# Antibody Fv variants against a DnaA N-terminal domain-containing protein

The target was a DnaA N-terminal domain-containing protein from Actinomycetota.

Target sequence, possibly a single domain (residues unprefixed): MGLDLLTLKAQWNDVLDCLERKDRIAWMAFFDARLASFDGTVLFLDYSDARKFGSSHEYQQARISHLTALKESMTEVLGENIEIQEIA

Starting Fv (heavy chain H: and light chain L:, each numbered sequentially): VH: QVQLVQSGAEVKKPGASVKVSCKASGYTFTGYIYHWVRQAPGQGLEWMGYINFGEERIKYNEKFKGKATMTSDTSASTAYMELSSLRSDDTAVYYCARSLKPLGYLDYWGQGTTVTVSS VL: DIVMTQSPSTLSASVGDRVTITCKASQSIEKFLAWYQQKPGKAPKLLISDASSLESGVPSRFSGSGSGTEFTLTISSLQPDDFATYFCQQNYLSPYTFGQGTKLEIK

Computed backbone of the complex, before any changes:
Amino acid sequence: MGLDLLTLKAQWNDVLDCLERKDRIAWMAFFDARLASFDGTVLFLDYSDARKFGSSHEYQQARISHLTALKESMTEVLGENIEIQEIA
Amino acid sequence: QVQLVQSGAEVKKPGASVKVSCKASGYTFTGYIYHWVRQAPGQGLEWMGYINFGEERIKYNEKFKGKATMTSDTSASTAYMELSSLRSDDTAVYYCARSLKPLGYLDYWGQGTTVTVSS
Amino acid sequence: DIVMTQSPSTLSASVGDRVTITCKASQSIEKFLAWYQQKPGKAPKLLISDASSLESGVPSRFSGSGSGTEFTLTISSLQPDDFATYFCQQNYLSPYTFGQGTKLEIK
């Protein structure tokens, strides 16, 4: 069973629920991410429409600091190791 | 000014459905998360769940899964909650409220909608 | 689910009194706690967010404190407008549960 963007979107709320249980601050940082694309290895996240927790710079730093928690949540829910990049 | 205006009181028989609306004005609707909270007569408050971005992200309190269905219409700046298979113990005031993403603090509330279920 | 327990359930007091309402969480919720005031027939009103941050337009006689599992709402000098029911709510982990409420009555 290969993961695709449609499957990731269908399970994303489960990933976010897992993240909330694991790390409340990380959950706040990633809550409004949009899943832009997935190439089979890297999931690209878009924050252009997100309401931010704090300033734009501080919010981005929080996401960088908490990527491990997000990846752990994705592995737990999806069973796959997926890399995350933010669309510039 | 920020307002959340809910639809009027409803009287229903057991087994029926009801759909409560919550219309936002005075701000950008899509910038917030919409929560539903119920209060049975003489009782406290129960958080039912939230909806964000036209149903993209919905979280239900497990207690209300299968009972409540939350939707929204962003073009009408309106959030909805439908209650199905009504029972007498669904009689309550139902509030909508908003929070700033990703926060859960309910800074503005609708006036409440009384739903009465009686045979 | 995180259980929020308020005490007392009912509190009788006079205008000018200092009153304290307590909210206890069944596990640490850090500072993710709000206080609401509700008058009969009306929707709740947010008073305090993040355990201690006073919302705009709320009188300074209201204050909140605490973190972890124990939180307090204090009204330093009770006014006639303050007789209402008060609820705490955690927003640390869904479901975002409320305390059972504290009814503050005139003595």
């Amino acid at each position: 069973m290969g993961l695709d963007l449609l499957t990731l979107k269908a399970q994303w709320n489960d990933v976010l629920d897992c993240l909330e249980r694991k790390d409340r601050i990380a959950w706040m940082a990633f809550f409004d991410a949009r899943l832009a694309s997935f190439d089979g290895t890297v999931l690209f996240l878009d924050y252009s429409d997100a309401r931010k927790f704090g300033s734009s710079h501080e919010y981005q730093q929080a996401r960088i600091s908490h990527l491990t928690a997000l990846k752990e949540s994705m592995t737990e829910v999806l069973g796959e190791n997926i890399e995350i990049q933010e669309i510039a | 000014q920020v307002q959340l205006v809910q639809s009027g009181a409803e009287v229903k028989k057991p087994g029926a459905s009801v759909k409560v609306s919550c219309k936002a004005s005075g701000y950008t609707f899509t910038g917030y998360i919409y929560h539903w909270v119920r209060q049975a007569p003489g009782q406290g408050l129960e958080w039912m769940g939230y909806i964000n971005f036209g149903e993209e992200r919905i979280k239900y309190n497990e207690k209300f899964k299968g009972k409540a269905t939350m939707t929204s219409d962003t073009s009408a700046s309106t959030a909805y909650m439908e209650l199905s298979s009504l029972r007498s113990d669904d009689t309550a005031v139902y509030y909508c409220a908003r929070s700033l993403k990703p926060l859960g603090y309910l800074d503005y509330w609708g006036q409440g909608t009384t739903v009465t279920v009686s045979s | 689910d995180i259980v929020m327990t308020q005490s007392p359930s009912t509190l009788s007091a006079s205008v000018g009194d200092r009153v304290t309402i307590t909210c206890k969480a069944s596990q640490s919720i850090e500072k993710f706690l709000a206080w609401y005031q509700q008058k009969p027939g009306k929707a709740p009103k947010l008073l305090i967010s993040d355990a201690s941050s006073l919302e705009s337009g709320v009188p300074s006689r209201f204050s909140g404190s605490g973190s972890g599992t124990e939180f307090t709402l204090t009204i330093s000098s009770l006014q006639p407008d303050d007789f209402a029911t008060y609820f705490c709510q955690q927003n640390y982990l869904s479901p975002y549960t409320f305390g059972q409420g504290t009814k503050l009555e005139i003595k």

All structures and binding changes described here were predicted by computation, and none was observed experimentally.

## Step 1

The starting Fv was the first template, and the mutation was H: lysine 101 to glycine, in CDR-H3. The lysine had rested against target Asp32. In simulations of the complex, the variant was predicted to bind as favorably as the template and was not kept. Glycine only grazed Phe31 and Phe53, but H:Pro102 reached Phe53 and H:Ile58 gained a backbone hydrogen bond to Asn13, which may have offset the loss.

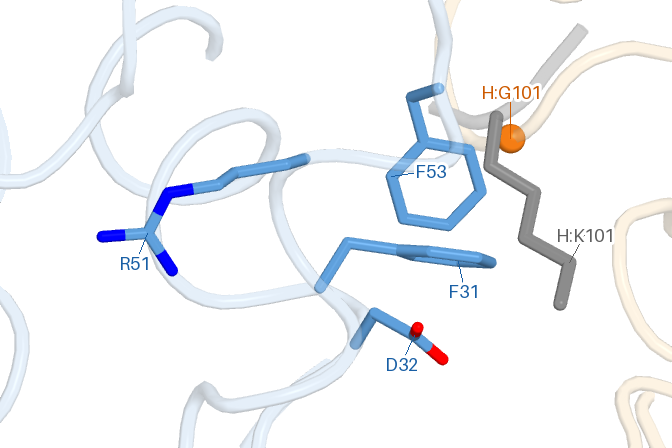
H: lysine 101 to glycine, with the old side chain in gray, the new residue in orange, and target Phe31, Asp32, Arg51 and Phe53 in blue. Only one of the repeated predictions is pictured each time, with dashes for its possible hydrogen bonds; the text follows the consensus of the predictions, so the two can differ.

## Step 2

H: leucine 100 to tryptophan was paired with L: tyrosine 92 to glutamate. The CDR-H3 leucine had no stable target contact, while the CDR-L3 tyrosine lay against Arg24 and made a backbone hydrogen bond to it. The variant's predicted binding underperformed the template, and the pair was dropped. No reliable bound structure emerged, so contacts could not explain the decline.

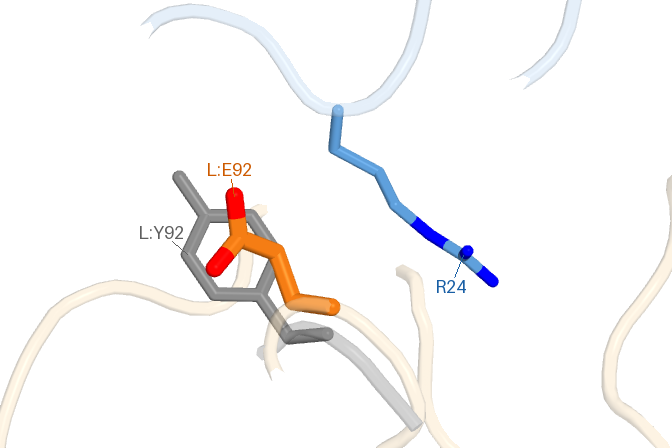
L: tyrosine 92 to glutamate, beside target Arg24.

## Step 3

This step combined H: leucine 100 to histidine with L: serine 94 to threonine. Only the serine, in CDR-L3, had engaged the target, hydrogen bonding to Glu20 through both backbone and side chain. With these mutations, binding was expected to be poorer, and neither was kept. The complex could not be modelled with confidence. An extra methyl group might have crowded Glu20, but the histidine could also have been responsible.

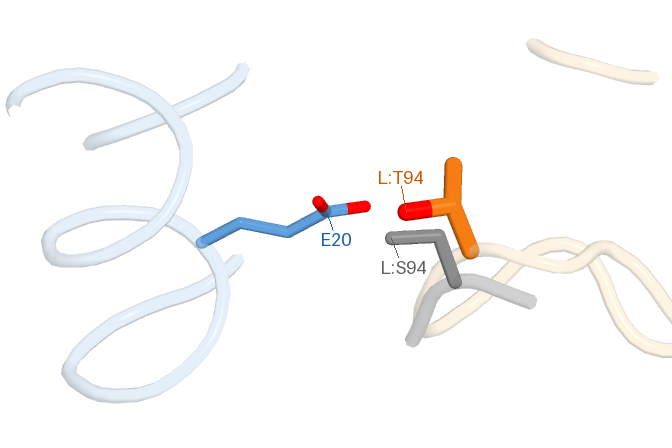
L: serine 94 to threonine, beside target Glu20.

## Step 4

The mutations were H: arginine 57 to glutamate and L: tyrosine 96 to asparagine. The CDR-H2 arginine had lain across Leu16 and Phe31, and the CDR-L3 tyrosine had hydrogen bonded to Glu20. In simulations, the variant was predicted to bind far less favorably than the template and was discarded. Its placement on the target was uncertain. Glutamate plausibly covered the hydrophobic residues less well and brought negative charge toward an acidic surface, though its effect was not isolated.

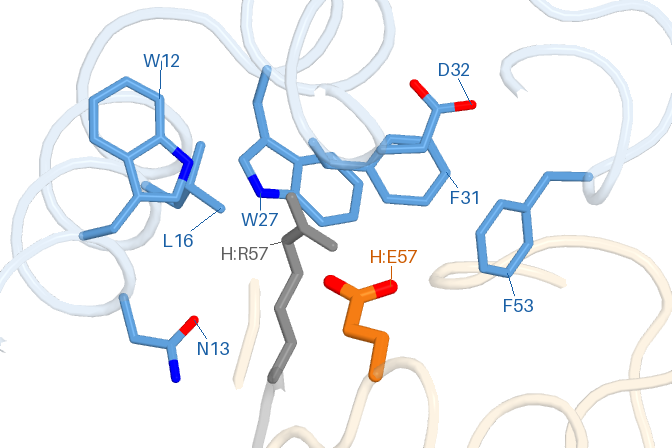
H: arginine 57 to glutamate, with target residues including Asn13, Leu16, Phe31 and Asp32.

## Step 5

H: glycine 31 to threonine, in CDR-H1, came with H: lysine 101 to asparagine. The glycine had no lasting contact, and the lysine touched Asp32. Computed binding fell short of the template, which stayed in place. There was no dependable structure to interpret. Since glycine had been tolerated at H:101, losing the lysine seemed an insufficient explanation.

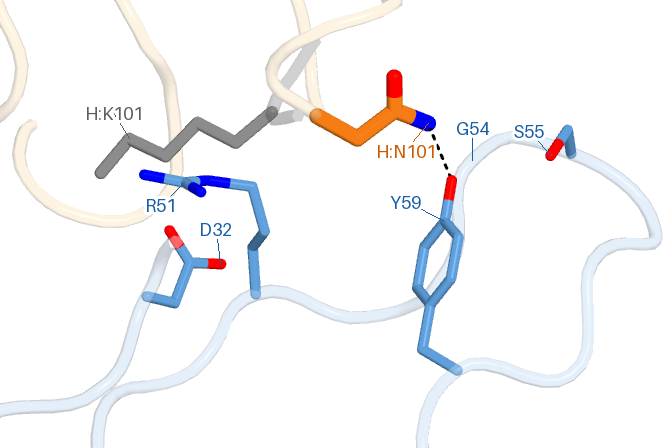
H: lysine 101 to asparagine, near target Asp32, Arg51 and Tyr59.

## Step 6

H: glycine 31 to aspartate was combined with H: proline 102 to serine. The glycine made no steady contact, while the CDR-H3 proline sat against Met28 and Phe31. With both mutations, binding was predicted to be better, and the variant became the template.

H:Ser102 kept the proline's partners, added Trp27, and formed hydrogen bonds from its backbone to Arg24 and from its hydroxyl to the Met28 backbone. H:Asp31 met Phe53, and L:Phe32 reached Ile25. Serine probably suited this helix by adding polar bonds without sacrificing packing, although this step could not divide the credit between the mutations.

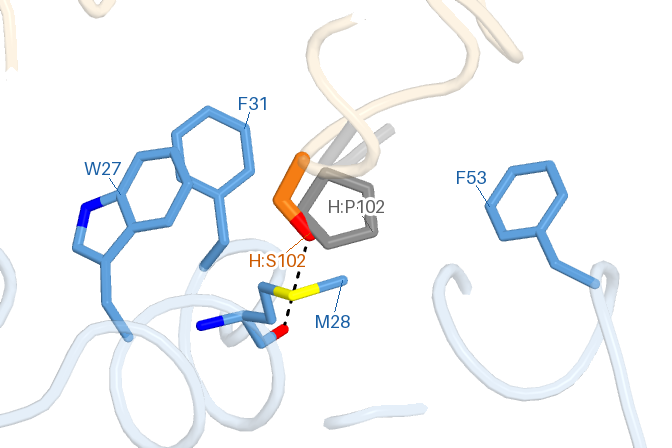
H: proline 102 to serine, among target Trp27, Met28, Phe31 and Phe53.

## Step 7

The mutation was H: glycine 104 to methionine, at a CDR-H3 position with no stable target contact. In simulations, the variant was predicted to bind more favorably than the template and replaced it. Methionine settled against Trp27 and Phe31. Its flexible, nonpolar side chain likely filled space beside the two rings, outweighing the loss of H:Lys59 packing against Asp17 and of the backbone bond from H:Ser102 to Arg24.

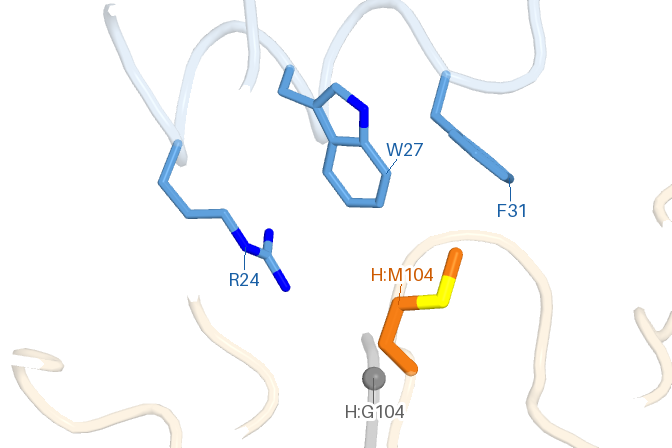
H: glycine 104 to methionine, with target Arg24, Trp27 and Phe31.

## Step 8

H: isoleucine 33 to threonine, in CDR-H1, accompanied H: asparagine 52 to serine, in CDR-H2. In the template, the isoleucine pressed against Phe31 and the asparagine only brushed it. The variant's predicted binding outperformed the template, and both mutations were carried forward.

The roles were now reversed, with H:Ser52 lying against Phe31 and H:Thr33 scarcely reaching it. H:Phe53 gained contact with Phe31 and Asp32, while H:Arg57 left Asn13 and H:Asp31 came near the similarly charged Asp49. The smaller side chains may have let CDR-H2 fit more closely around Phe31.

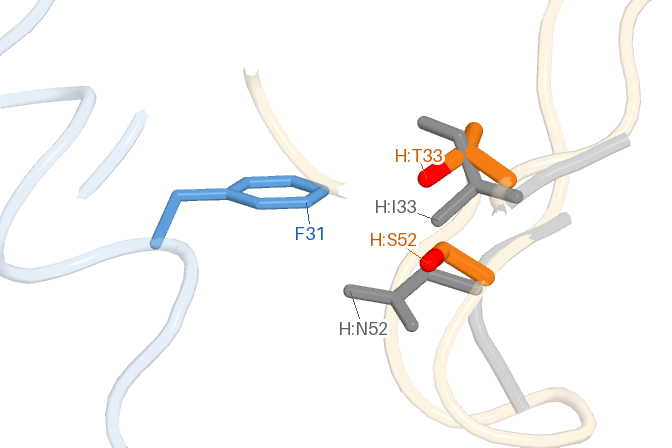
H: asparagine 52 to serine and H: isoleucine 33 to threonine, around target Phe31.

## Step 9

H: isoleucine 58 to histidine altered a CDR-H2 residue that only skimmed Asn13. With this mutation, binding was expected to be comparable, so the template stood. Histidine lay against Asn13 and made backbone and side-chain hydrogen bonds to it, and H:Asp31 met Phe53. However, H:Arg57 lost Leu16 and H:Lys101 lost Asp49, so gains and losses may have cancelled.

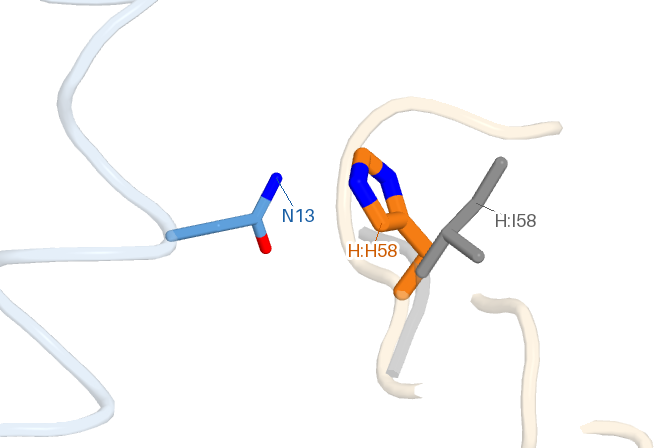
H: isoleucine 58 to histidine, beside target Asn13.

## Step 10

The mutation was H: serine 102 to isoleucine. Besides touching Trp27, Met28 and Phe31, the serine by now made backbone hydrogen bonds to Arg24 and Asp32, and side-chain bonds to Asp32 and the Met28 backbone. The variant's modelled binding was less favorable than the template's, and it was set aside.

Isoleucine contacted Met28, Phe31 and Tyr59 but made none of those bonds. H:Asp31 also lost a salt bridge to Lys52, and H:Phe53 came away from Phe31. Hydrophobic bulk apparently could not replace a small, well-placed hydroxyl.

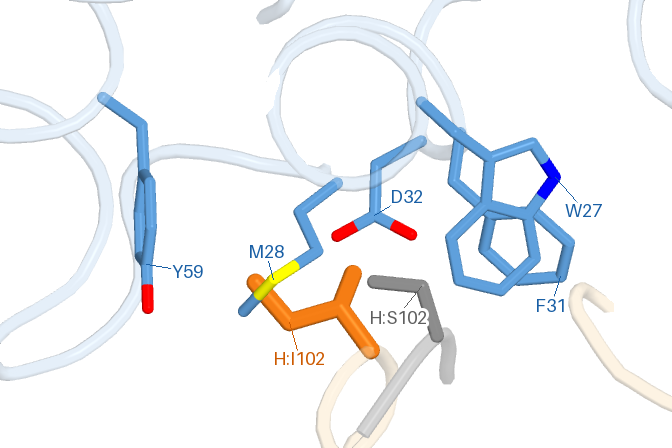
H: serine 102 to isoleucine, among target Trp27, Met28, Phe31, Asp32 and Tyr59.

## Step 11

L: glutamate 30 to tyrosine changed a CDR-L1 residue in marginal contact with Ile25. Predicted binding paralleled the template, which was retained. Tyrosine found no steady partner, although H:Asp31 gained contact with Phe53. The position was probably too peripheral for either the charge or the ring to matter much.

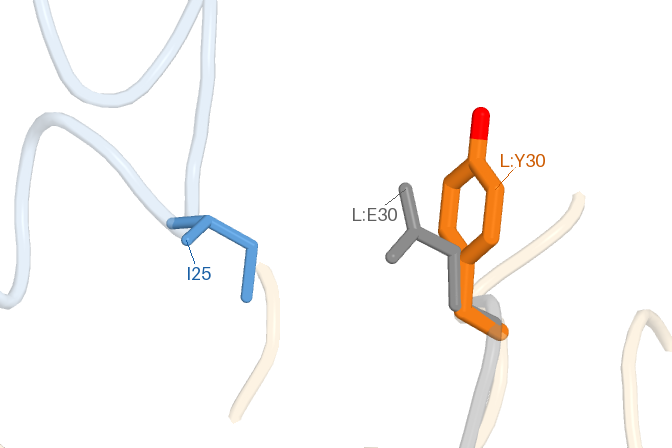
L: glutamate 30 to tyrosine, near target Ile25.

## Step 12

H: threonine 33 to valine exchanged a hydroxyl for a methyl group on a residue that hardly touched Phe31. With valine, binding was predicted to be poorer, and threonine stayed. Valine packed against Phe31 and H:Asp31 reached Phe53, but H:Ser52 lost Phe31, H:Phe53 lost Arg34 and H:Lys101 lost Asp49. Like the original isoleucine, a nonpolar residue here may have engaged Phe31 at the expense of CDR-H2.

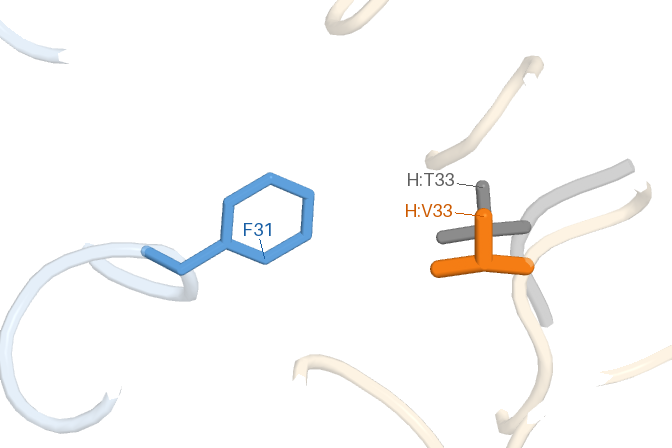
H: threonine 33 to valine, beside target Phe31.

## Step 13

L: tyrosine 92 to lysine was paired with L: tyrosine 96 to lysine. The first tyrosine had held Arg24 through packing and a backbone hydrogen bond, and the second had bonded to Glu20. In simulations, the variant was predicted to bind about as favorably as the template and was not adopted.

L:Lys92 preserved both contacts, and L:Asn91 added a hydrogen bond to Arg24. L:Lys96 formed a salt bridge with Glu20 but sat near the positive Arg24, which lost its backbone bonds from H:Ser102 and H:Leu103. Attraction and repulsion may have roughly balanced.

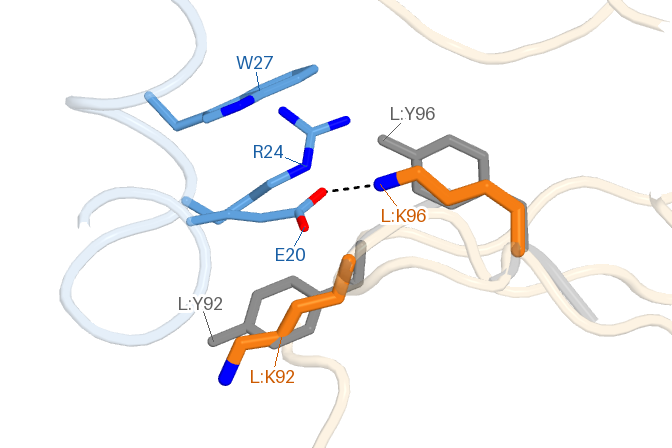
L: tyrosine 92 to lysine and L: tyrosine 96 to lysine, with target Glu20, Arg24 and Trp27.

## Step 14

This step joined H: lysine 59 to arginine with L: asparagine 91 to tyrosine. The CDR-H2 lysine had formed a salt bridge with Asp17, and the CDR-L3 asparagine a backbone hydrogen bond to Arg24. Computed binding was on a par with the template, which remained unchanged. Both interactions survived, probably because they relied on charge and backbone more than on side-chain shape. H:Arg59 approached the positive Arg21, and some hydrogen bonds to Arg24 and Glu20 disappeared elsewhere, without an evident net cost.

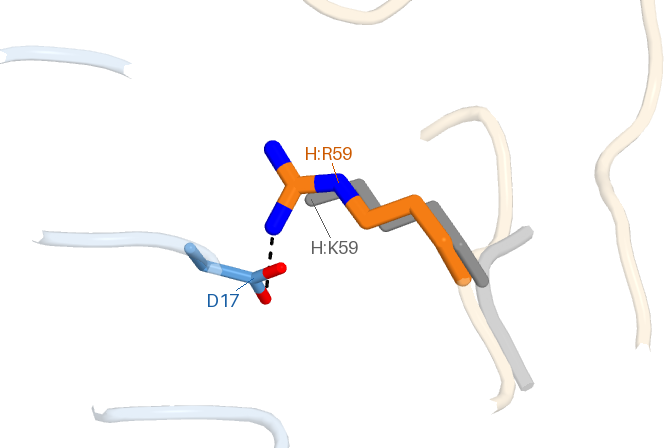
H: lysine 59 to arginine, beside target Asp17.

## Step 15

H: serine 102 to arginine came with L: serine 94 to alanine. The heavy-chain serine had nestled against Trp27, Met28 and Phe31 while bonding to Arg24, Met28 and Asp32, and the light-chain serine had bonded to Glu20. With these mutations, binding was expected to be poorer, and both serines stayed.

Arginine made a salt bridge with Asp32 and a hydrogen bond to Tyr59, but gave up Trp27 and the bonds involving backbone atoms. Alanine kept only the backbone bond to Glu20. The loss of either hydroxyl could have contributed.

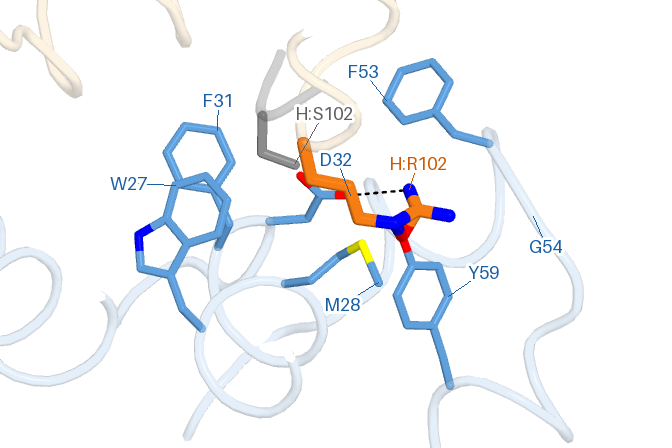
H: serine 102 to arginine, with target residues including Trp27, Met28, Phe31, Asp32 and Tyr59.

## Step 16

L: tyrosine 96 to phenylalanine removed the hydroxyl that had bonded to Glu20. The variant's modelled binding was as favorable as the template's, and it was not carried forward. Phenylalanine made only glancing contact with Glu20, and H:Leu103 lost its backbone bond to Arg24. The tyrosine's hydrogen bond seemed dispensable, perhaps because L:Ser94 still held Glu20.

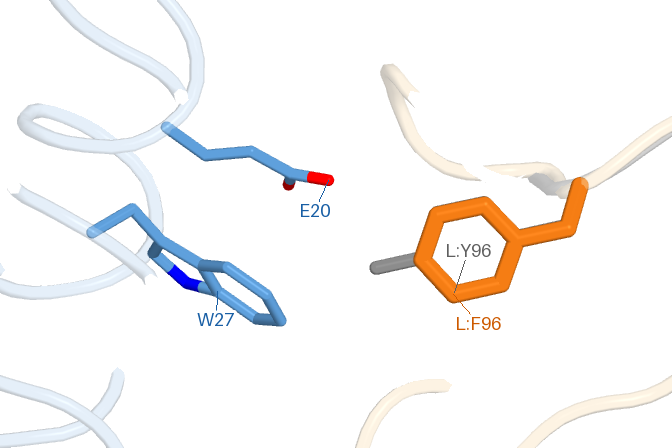
L: tyrosine 96 to phenylalanine, with target Glu20 and Trp27.

## Step 17

H: aspartate 31 to glycine was combined with H: serine 102 to threonine. The aspartate had formed a salt bridge with Lys52, close to Asp49, and the serine had packed and hydrogen bonded along the stretch from Arg24 to Asp32. Predicted binding underperformed the template, so the pair was dropped.

Glycine made no stable contact. Threonine retained the packing and the backbone bond to Arg24 but, despite its hydroxyl, lost the bonds to Met28 and Asp32. Its branch may have misaligned that hydroxyl, though the missing salt bridge could also have mattered.

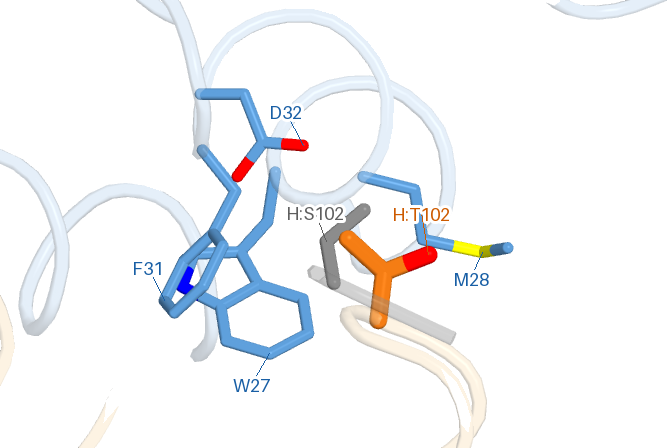
H: serine 102 to threonine, among target Trp27, Met28, Phe31 and Asp32.

## Step 18

The mutations were H: phenylalanine 53 to tyrosine and L: serine 94 to glutamate. The CDR-H2 phenylalanine had covered Phe31, Asp32 and Arg34, and the serine had hydrogen bonded to Glu20. With both made, binding was predicted to be far poorer, and the template was kept.

Tyrosine gained a hydrogen bond to Asp32 but lost Arg34, and H:Ser52 left Phe31. Glutamate replaced the bonds to Glu20 with a neighboring negative charge. That repulsion was a plausible cause, although it was not tested alone.

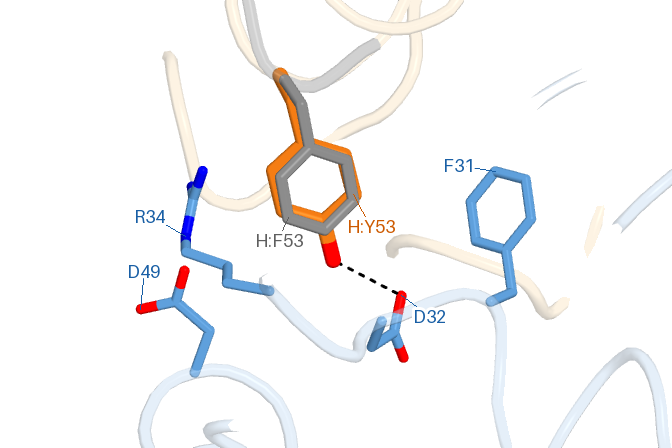
H: phenylalanine 53 to tyrosine, with target Phe31, Asp32, Arg34 and Asp49.

## The final design

The best design was the template from step 8, predicted to bind far better than the starting Fv. It carried H: glycine 31 to aspartate, H: isoleucine 33 to threonine, H: asparagine 52 to serine, H: proline 102 to serine and H: glycine 104 to methionine. Its interface was modelled with confidence.

Final sequence: VH: QVQLVQSGAEVKKPGASVKVSCKASGYTFTDYTYHWVRQAPGQGLEWMGYISFGEERIKYNEKFKGKATMTSDTSASTAYMELSSLRSDDTAVYYCARSLKSLMYLDYWGQGTTVTVSS VL: DIVMTQSPSTLSASVGDRVTITCKASQSIEKFLAWYQQKPGKAPKLLISDASSLESGVPSRFSGSGSGTEFTLTISSLQPDDFATYFCQQNYLSPYTFGQGTKLEIK

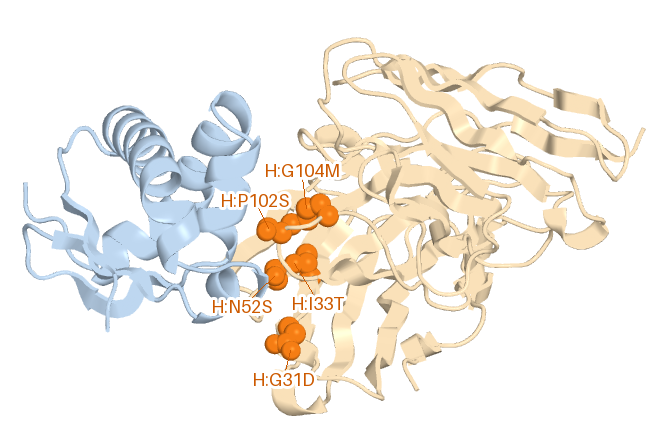
The whole final complex, with the target in pale blue, the binder in pale orange, and side chains that differ from the start as orange spheres.

## What the predictions favored

The predictions favored a heavy chain that enclosed target Phe31 with H:Tyr50, H:Ser52, H:Phe53 and H:Arg57, while a flexible hydrophobic residue, H:Met104, covered both Phe31 and Trp27. Small polar residues suited the edges of this patch. Serine at H:102 combined packing with hydrogen bonds to Arg24, Met28 and Asp32, and threonine at H:33 did better than valine. H:Asp31 and H:Lys59 supplied salt bridges to Lys52 and Asp17.

The light chain held Arg24 largely through backbone bonds from L:91 and L:92, and Glu20 through L:Ser94, with the hydroxyl of L:Tyr96 apparently optional. The predictions argued against larger residues at H:102 and a nonpolar one at H:33. On the weaker evidence of paired mutations, they also disfavored replacing L:Ser94 or H:Leu100, and placing glutamate at H:57, L:92 or L:94.